# Mutating an antibody Fv against a ribonuclease H-like protein

An isoleucine sits on a loop of the 14.7 kDa ribonuclease H-like protein, a hydrophobic side chain in a patch rich in arginines and acidic residues. This patch is the target of the antibody Fv examined here. All structures and outcomes described are computed, not measured.

Target sequence: MSKIISYSDGASRGNPGKAAIGIVLVGENKKTLREHSQTIGIATNNQAEYRAIIKALELAQDYTDDVECFLDSELIVKQLNREYKTKNLKLRELQRVVRQKEETFIRVTYKHVRRINPFIQRADELANLALDAL

Starting Fv: VH: EVKLVESGGGLVKPGGSLKLSCAASGFSFIQYYMSWVRQTADKRLEWVASISQDGNTYYSGSVKGRFTISRDIARNILYLQMSSLRSEDTAMYYCARGGTGTKILDYWGQGTLVTVSA VL: DVVVTQTPLSLPVSLGDQASISCRSSQSLLNSNGVTRLEWYLQKPGQSPKLLIYKVSNRYSGVPDRFSGSGSGTDFTLKISRVEAEDLGVYYCFQSLTYPLTFGGGTKLEIK

Co-folded model of the target and the binder:
Amino acid sequence: MSKIISYSDGASRGNPGKAAIGIVLVGENKKTLREHSQTIGIATNNQAEYRAIIKALELAQDYTDDVECFLDSELIVKQLNREYKTKNLKLRELQRVVRQKEETFIRVTYKHVRRINPFIQRADELANLALDAL
Amino acid sequence: EVKLVESGGGLVKPGGSLKLSCAASGFSFIQYYMSWVRQTADKRLEWVASISQDGNTYYSGSVKGRFTISRDIARNILYLQMSSLRSEDTAMYYCARGGTGTKILDYWGQGTLVTVSA
Amino acid sequence: DVVVTQTPLSLPVSLGDQASISCRSSQSLLNSNGVTRLEWYLQKPGQSPKLLIYKVSNRYSGVPDRFSGSGSGTDFTLKISRVEAEDLGVYYCFQSLTYPLTFGGGTKLEIK
């Protein structure tokens, strides 16, 4: 199984507010393998980011057992990498779901990426298109 | 590059104690399930103990109550404190890295030999 | 405890032969997520064990495609389509579903 790169973004119009997620899965040659967008109801920004990761892992398991996940949220990356404790109860529950999804892979890693990355911009665009369609 | 180096093995009398160390590099130590596995002279492999990313510990029945797995995250060192050693504990002890969400052992060190004899 | 039983214990072959190793578990290795937790390791002479196959049939990175794993439930098989000299050593199956984690007894692949 080849390594797959996941870019995900959670968007919320209000904190909390109407929210959506966008995911881009990319292969070794930077070729887009899958795009996904979805509304998720009312959520905070951080909740939307976690829900985007959960969906990204669900989609990635069809392609790989080794996934590298990029997010624009340094907080969520540090929480998932166990550098920060997750004290918020709703985020802890979402994190528990992430850990359960990780079990289908041999390796899942999380890295922060800045908003200038074109794949993270596409994930953001997908999330906003889903919200705009409401 | 992933690297695991075991040390601390040696010759010890029954009832004695040893502390094994495994120095790890090339990965974020806290994110991985870490294990000790031993191999006896007849080439049989036996899982000994594991520590999860969250610090939960697990032991085989043959070592529970006598061995303690622990880690120093800041220094990237895995430990196995062995006490009340028996002749059947004689083996090559391997440090092994698990997955980030699985118990699959994808990298193994070269091992350190523990010999328990009168 | 889950017991995993390998056969044969010794498997003499000529280079280029097909080889087949069986692993049977005392209970199903399927977890609640639909993933079967059966692995294969190879220990070459003078080396530590190395991961060969995981999730029954998935080749680990760098493992040649002449290695294949199959099976389900409690019965599993590792096949080598054309044995090469670098394939010699001891093969172990491993269940990673439940504690205590357990290895099979090993199968020594050796030249006739």

Binder residues carry H: for the heavy chain or L: for the light, and target residues have no prefix. Numbering is sequential along each chain.

In the starting complex, CDR-H3 lies along target residues Glu103 to Val108, including that isoleucine, Ile106. CDR-H1 and CDR-H2 meet Asn81 and Arg82, while CDR-L2 faces Asp65. Each candidate is made from the current lead, the best design so far, and compared with it.

## H:p.Gly99Tyr/L:p.Arg37Lys

Under H:p.Gly99Tyr/L:p.Arg37Lys, predicted affinity moves sharply downward. In the lead, H:Gly99 grazes Ile106 and L:Arg37 hydrogen-bonds to the Glu103 backbone. The candidate cannot be placed reliably on the target. Tyrosine may crowd the interface, or lysine may miss the hydrogen bond. The starting design remains the lead.

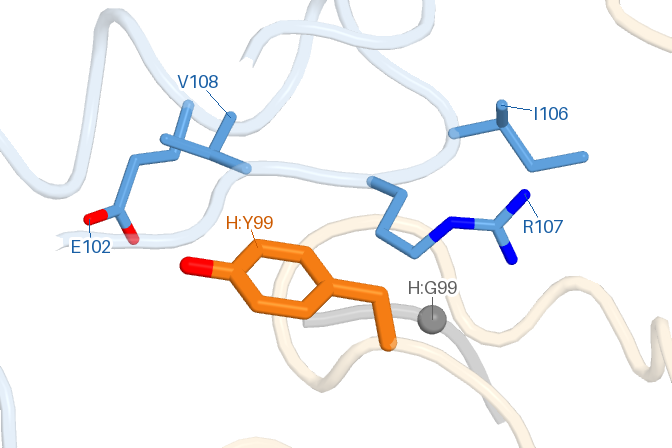
H:p.Gly99Tyr is shown with target Glu102, Ile106, Arg107 and Val108, with the old side chain gray, the new one orange and the target residues blue. Here and below, any dashes link polar atoms that lie close in one sampled model; only those that persist from model to model count as bonds in the text.

## L:p.Leu30Val/L:p.Thr98Ser

L:p.Leu30Val/L:p.Thr98Ser is predicted to leave the binder neither appreciably tighter nor looser. Neither position keeps steady contact with the target before or after these conservative mutations, and the lead is unchanged.

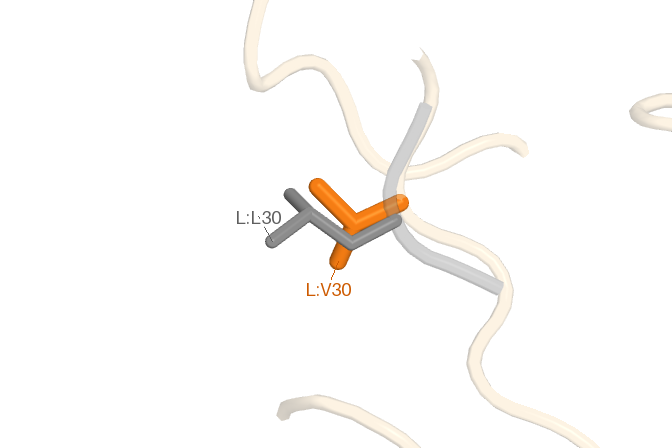
L:p.Leu30Val is shown with no target residue near enough to draw.

## H:p.Asp54Trp/H:p.Thr100Phe

For H:p.Asp54Trp/H:p.Thr100Phe, binding is expected to fall steeply. H:Asp54 forms a salt bridge with Arg82, while H:Thr100 rests against Arg107 and hydrogen-bonds to the Val108 backbone. The aromatic replacements add bulk and remove a charge and a hydroxyl, which may explain why no dependable complex emerges. Neither is kept.

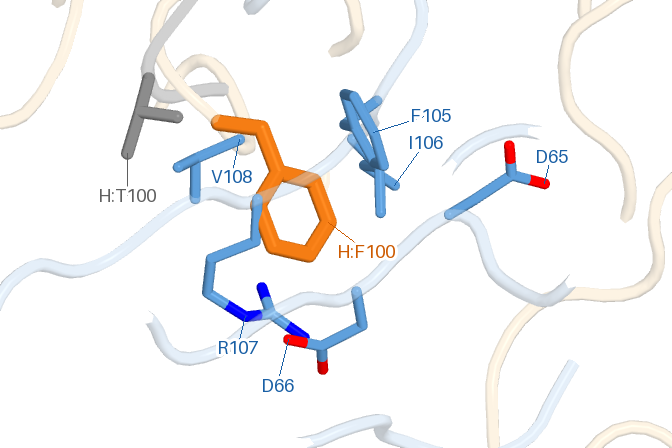
H:p.Thr100Phe is overlaid on the lead's pose, with target Asp65, Asp66 and Phe105 to Val108.

## H:p.Phe29Leu/L:p.Asn58Arg

Under H:p.Phe29Leu/L:p.Asn58Arg, computed affinity moves upward. Where L:Asn58 offers Asp65 a hydrogen bond, L:Arg58 forms a salt bridge and also lies against Met1. A long, positive side chain suits an exposed carboxylate and is the likelier cause. Neither H:Phe29 nor H:Leu29 steadily contacts the target, although an indirect effect is possible. Both mutations enter the current lead.

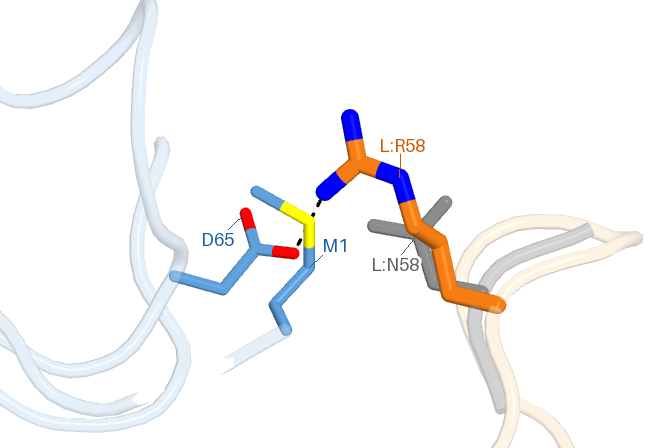
L:p.Asn58Arg is shown with target Met1 and Asp65.

## H:p.Thr102Ile/L:p.Val35Asn

H:p.Thr102Ile/L:p.Val35Asn is predicted to make a tighter binder than the current lead. In that lead, H:Thr102 only brushes Glu103, Phe105 and Ile106. H:Ile102 settles against Thr104, Phe105 and Ile106, and its backbone hydrogen-bonds to that of Phe105. Elsewhere, H:Ile104 gains packing against Ile106, and L:Tyr60 gains a hydrogen bond to Arg107.

The larger nonpolar side chain plausibly seats CDR-H3 better on this hydrophobic stretch. L:Asn35 skims Thr104, where the lead's valine has no lasting contact, and may also contribute. Both mutations are carried forward.

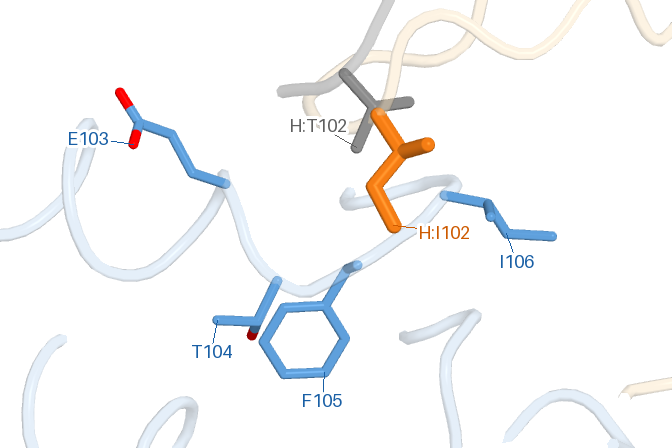
H:p.Thr102Ile is shown with target Glu103, Thr104, Phe105 and Ile106.

## H:p.Gly99Glu/L:p.Tyr54Ser

For H:p.Gly99Glu/L:p.Tyr54Ser, modelled binding falls greatly. The framework residue L:Tyr54 hydrogen-bonds to Asp65 and presses against both Asp65 and Ile106, a reach serine probably cannot match. Glutamate adds bulk and charge where H:Gly99 approaches Ile106. The candidate's placement is too uncertain to reveal new contacts, and the lead stands.

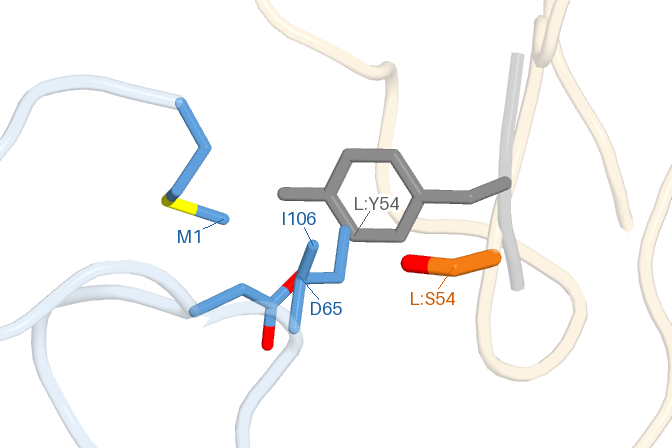
L:p.Tyr54Ser is shown with target Met1, Asp65 and Ile106.

## H:p.Asp54Tyr/L:p.Tyr54Glu

Under H:p.Asp54Tyr/L:p.Tyr54Glu, predicted affinity drops far below the lead's. The heavy chain loses the charge that pairs with Arg82, and the light chain trades its ring for a carboxylate that could repel Asp65. No reliable structure is available to test either explanation, and the candidate is set aside.

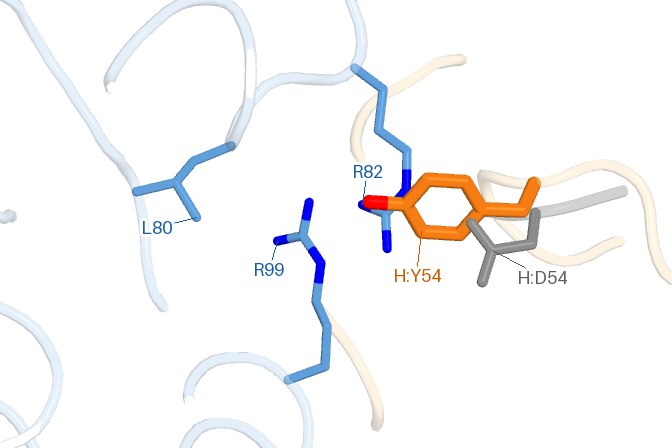
H:p.Asp54Tyr is overlaid on the lead's pose, with target Leu80, Arg82 and Arg99.

## L:p.Asn35Phe/L:p.Arg58Asn

L:p.Asn35Phe/L:p.Arg58Asn is expected to make a looser binder. L:Phe35 contacts Thor104 more fully than asparagine does, but restoring L:Asn58 reduces the Asp65 salt bridge to a hydrogen bond. The lost charge pairing probably outweighs the added packing, consistent with the earlier gain involving L:Arg58. The lead is retained.

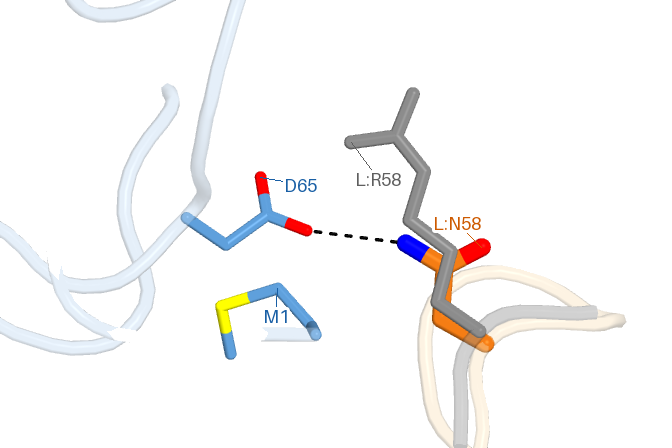
L:p.Arg58Asn is shown with target Met1 and Asp65.

## H:p.Asp54Leu/H:p.Gly101Leu

For H:p.Asp54Leu/H:p.Gly101Leu, a large fall in binding is predicted. H:Leu54 cannot form the salt bridge to Arg82. H:Gly101 lightly touches Glu102, Glu103, Phe105 and Ile106, so leucine there may lack room. The candidate finds no convincing position on the target and is dropped.

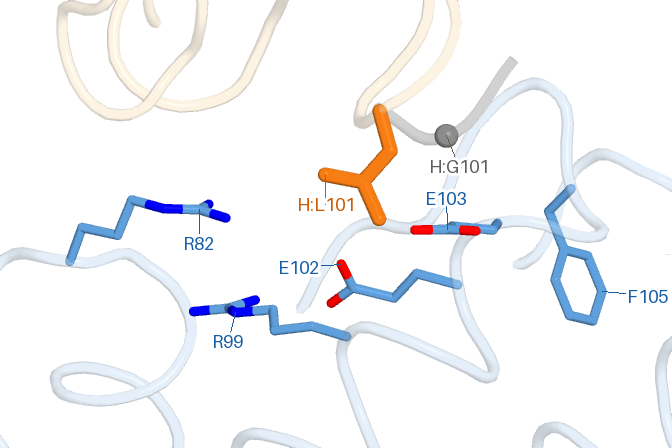
H:p.Gly101Leu is shown with target Arg82, Arg99, Glu102, Glu103 and Phe105.

## H:p.Ile102Thr/H:p.Lys103Arg

Under H:p.Ile102Thr/H:p.Lys103Arg, modelled affinity moves downward. The restored H:Thr102 leans on Glu103, giving up isoleucine's packing and the backbone bond to Phe105. The contacts of H:Ile104 with Ile106 and L:Tyr60 with Arg107 also disappear. Neither H:Lys103 nor H:Arg103 steadily engages the target, which points to the loss of isoleucine as the cause. Neither mutation is adopted.

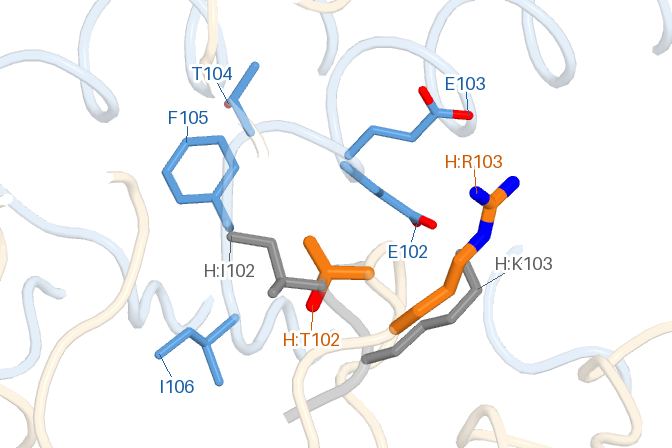
H:p.Ile102Thr/H:p.Lys103Arg is shown with target Glu102 to Ile106.

## H:p.Ile30Glu/H:p.Gly101Glu

H:p.Ile30Glu/H:p.Gly101Glu is predicted to make a far looser binder. H:Ile30 lies against Arg82, and glutamate, despite its complementary charge, may not replace that packing. H:Glu101 would bring bulk and negative charge close to Glu102 and Glu103. Without a trustworthy complex, both explanations remain tentative. The lead stays.

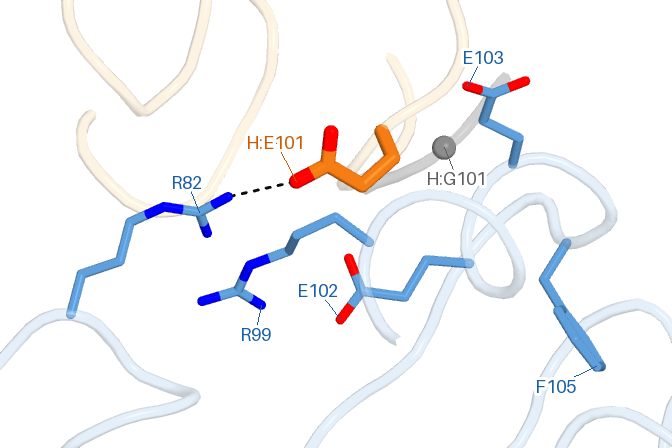
H:p.Gly101Glu is shown with target Arg82, Arg99, Glu102, Glu103 and Phe105.

## L:p.Tyr54Leu/L:p.Tyr60Leu

For L:p.Tyr54Leu/L:p.Tyr60Leu, binding is expected to fall sharply. L:Leu54 still rests on Asp65 but loses the hydrogen bond and the Ile106 contact. L:Leu60 merely grazes Met1, whereas tyrosine covers Ile106 and hydrogen-bonds to Arg107. Thor104 gains packing from L:Asn33 but loses it from H:Ile102. Hydrophobicity alone seems unable to replace this pair of tyrosines, and the lead keeps both.

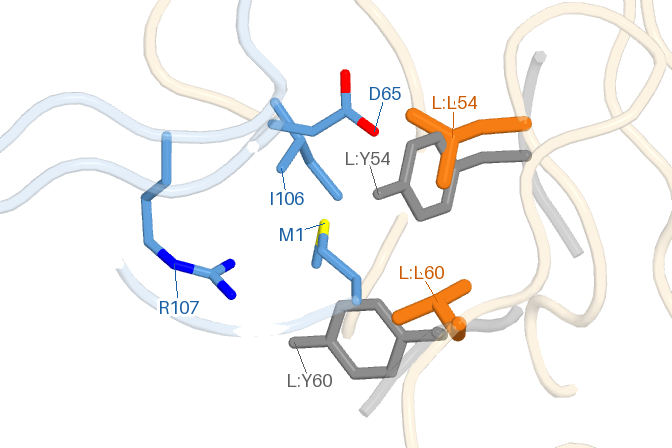
L:p.Tyr54Leu/L:p.Tyr60Leu is shown with target Met1, Asp65, Ile106 and Arg107.

## H:p.Ile30Arg/H:p.Asp54Tyr

Under H:p.Ile30Arg/H:p.Asp54Tyr, computed affinity moves steeply downward. Both original residues engage Arg82. The mutations remove its acidic partner and introduce a positive charge nearby, plausibly turning attraction into repulsion. No dependable binding arrangement is found, and the candidate is discarded.

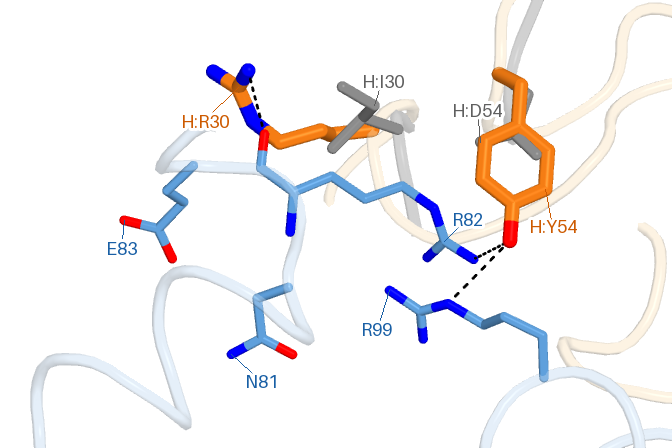
H:p.Ile30Arg/H:p.Asp54Tyr is shown with target Asn81, Arg82, Glu83 and Arg99.

## H:p.Gly101Ala/L:p.Tyr60Leu

H:p.Gly101Ala/L:p.Tyr60Leu is expected to make a much looser binder. H:Ala101 presses on Glu102 and Glu103, which glycine only brushes, but neighbouring H:Ile102 loses its Thor104 packing and its backbone bond to Phe105. Even a methyl group may displace the loop. However, L:Leu60 also loses the Arg107 hydrogen bond and scarcely reaches Ile106, so the effects cannot be separated. The lead is unchanged.

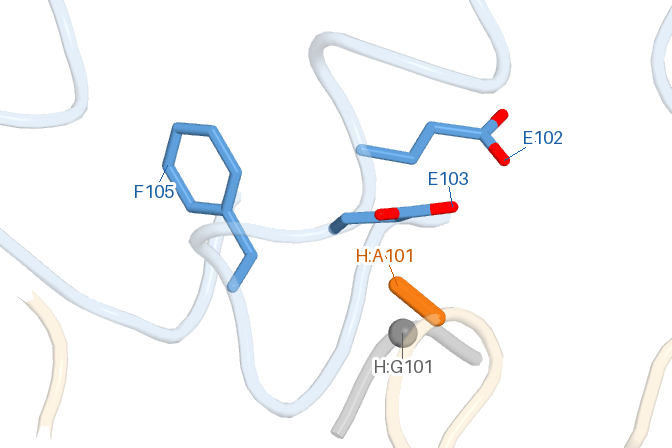
H:p.Gly101Ala is shown with target Glu102, Glu103 and Phe105.

## H:p.Gln31Lys/L:p.Tyr99Asp

For H:p.Gln31Lys/L:p.Tyr99Asp, binding is predicted to fall. H:Lys31 lies against Asn81 as glutamine does, and neither L:Tyr99 nor L:Asp99 makes steady target contact. The contacts do not explain this loss, and the mutations are not kept.

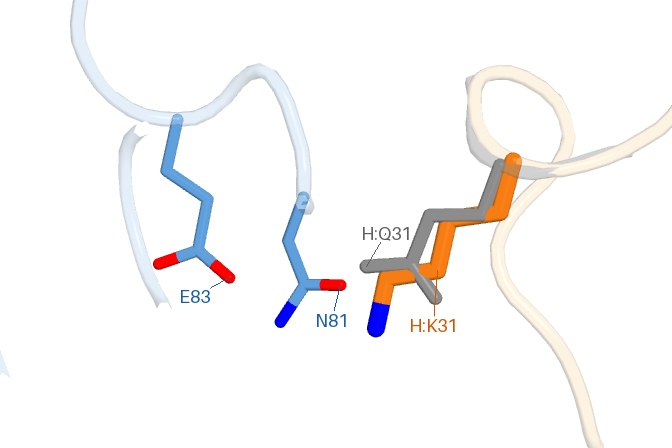
H:p.Gln31Lys is shown with target Asn81 and Glu83.

## The final design: H:p.Phe29Leu/H:p.Thr102Ile/L:p.Val35Asn/L:p.Asn58Arg

The best design carries these four mutations. It is predicted to bind far better than the starting Fv, with moderate confidence in the modelled interface.

Final Fv: VH: EVKLVESGGGLVKPGGSLKLSCAASGFSLIQYYMSWVRQTADKRLEWVASISQDGNTYYSGSVKGRFTISRDIARNILYLQMSSLRSEDTAMYYCARGGTGIKILDYWGQGTLVTVSA VL: DVVVTQTPLSLPVSLGDQASISCRSSQSLLNSNGNTRLEWYLQKPGQSPKLLIYKVSRRYSGVPDRFSGSGSGTDFTLKISRVEAEDLGVYYCFQSLTYPLTFGGGTKLEIK

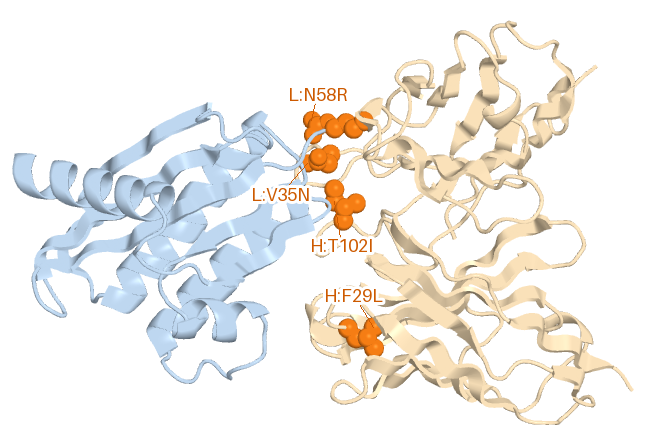
The whole final complex is shown with the target pale blue, the binder pale orange and the side chains that differ from the start as orange spheres.

## What this target wants from a binder

The predictions favor a CDR-H3 that fits closely around Ile106. Nonpolar H:Ile102 and H:Ile104 supply packing, H:Thr100 and H:Ile102 hydrogen-bond to the target backbone, and H:Gly99 and H:Gly101 probably allow the close approach. Beside this loop, L:Tyr54 and L:Tyr60 offer rings to Ile106 and hydrogen bonds to Asp65 and Arg107, respectively.

Around that centre, they favor complementary charges: acidic H:Asp54 for Arg82, supported by nonpolar H:Ile30, and basic L:Arg58 for Asp65. The salt bridges from L:Lys55 to Asp65 and H:Asp106 to Arg107 fit this pattern, though neither is tested.

They disfavor enlarging those CDR-H3 glycines, replacing those tyrosines, removing Arg82's acidic partner and bringing like charges together. Because every candidate changes two residues, each single-position preference remains an inference, best supported where a gain and a later reversal agree, as at H:Ile102 and L:Arg58.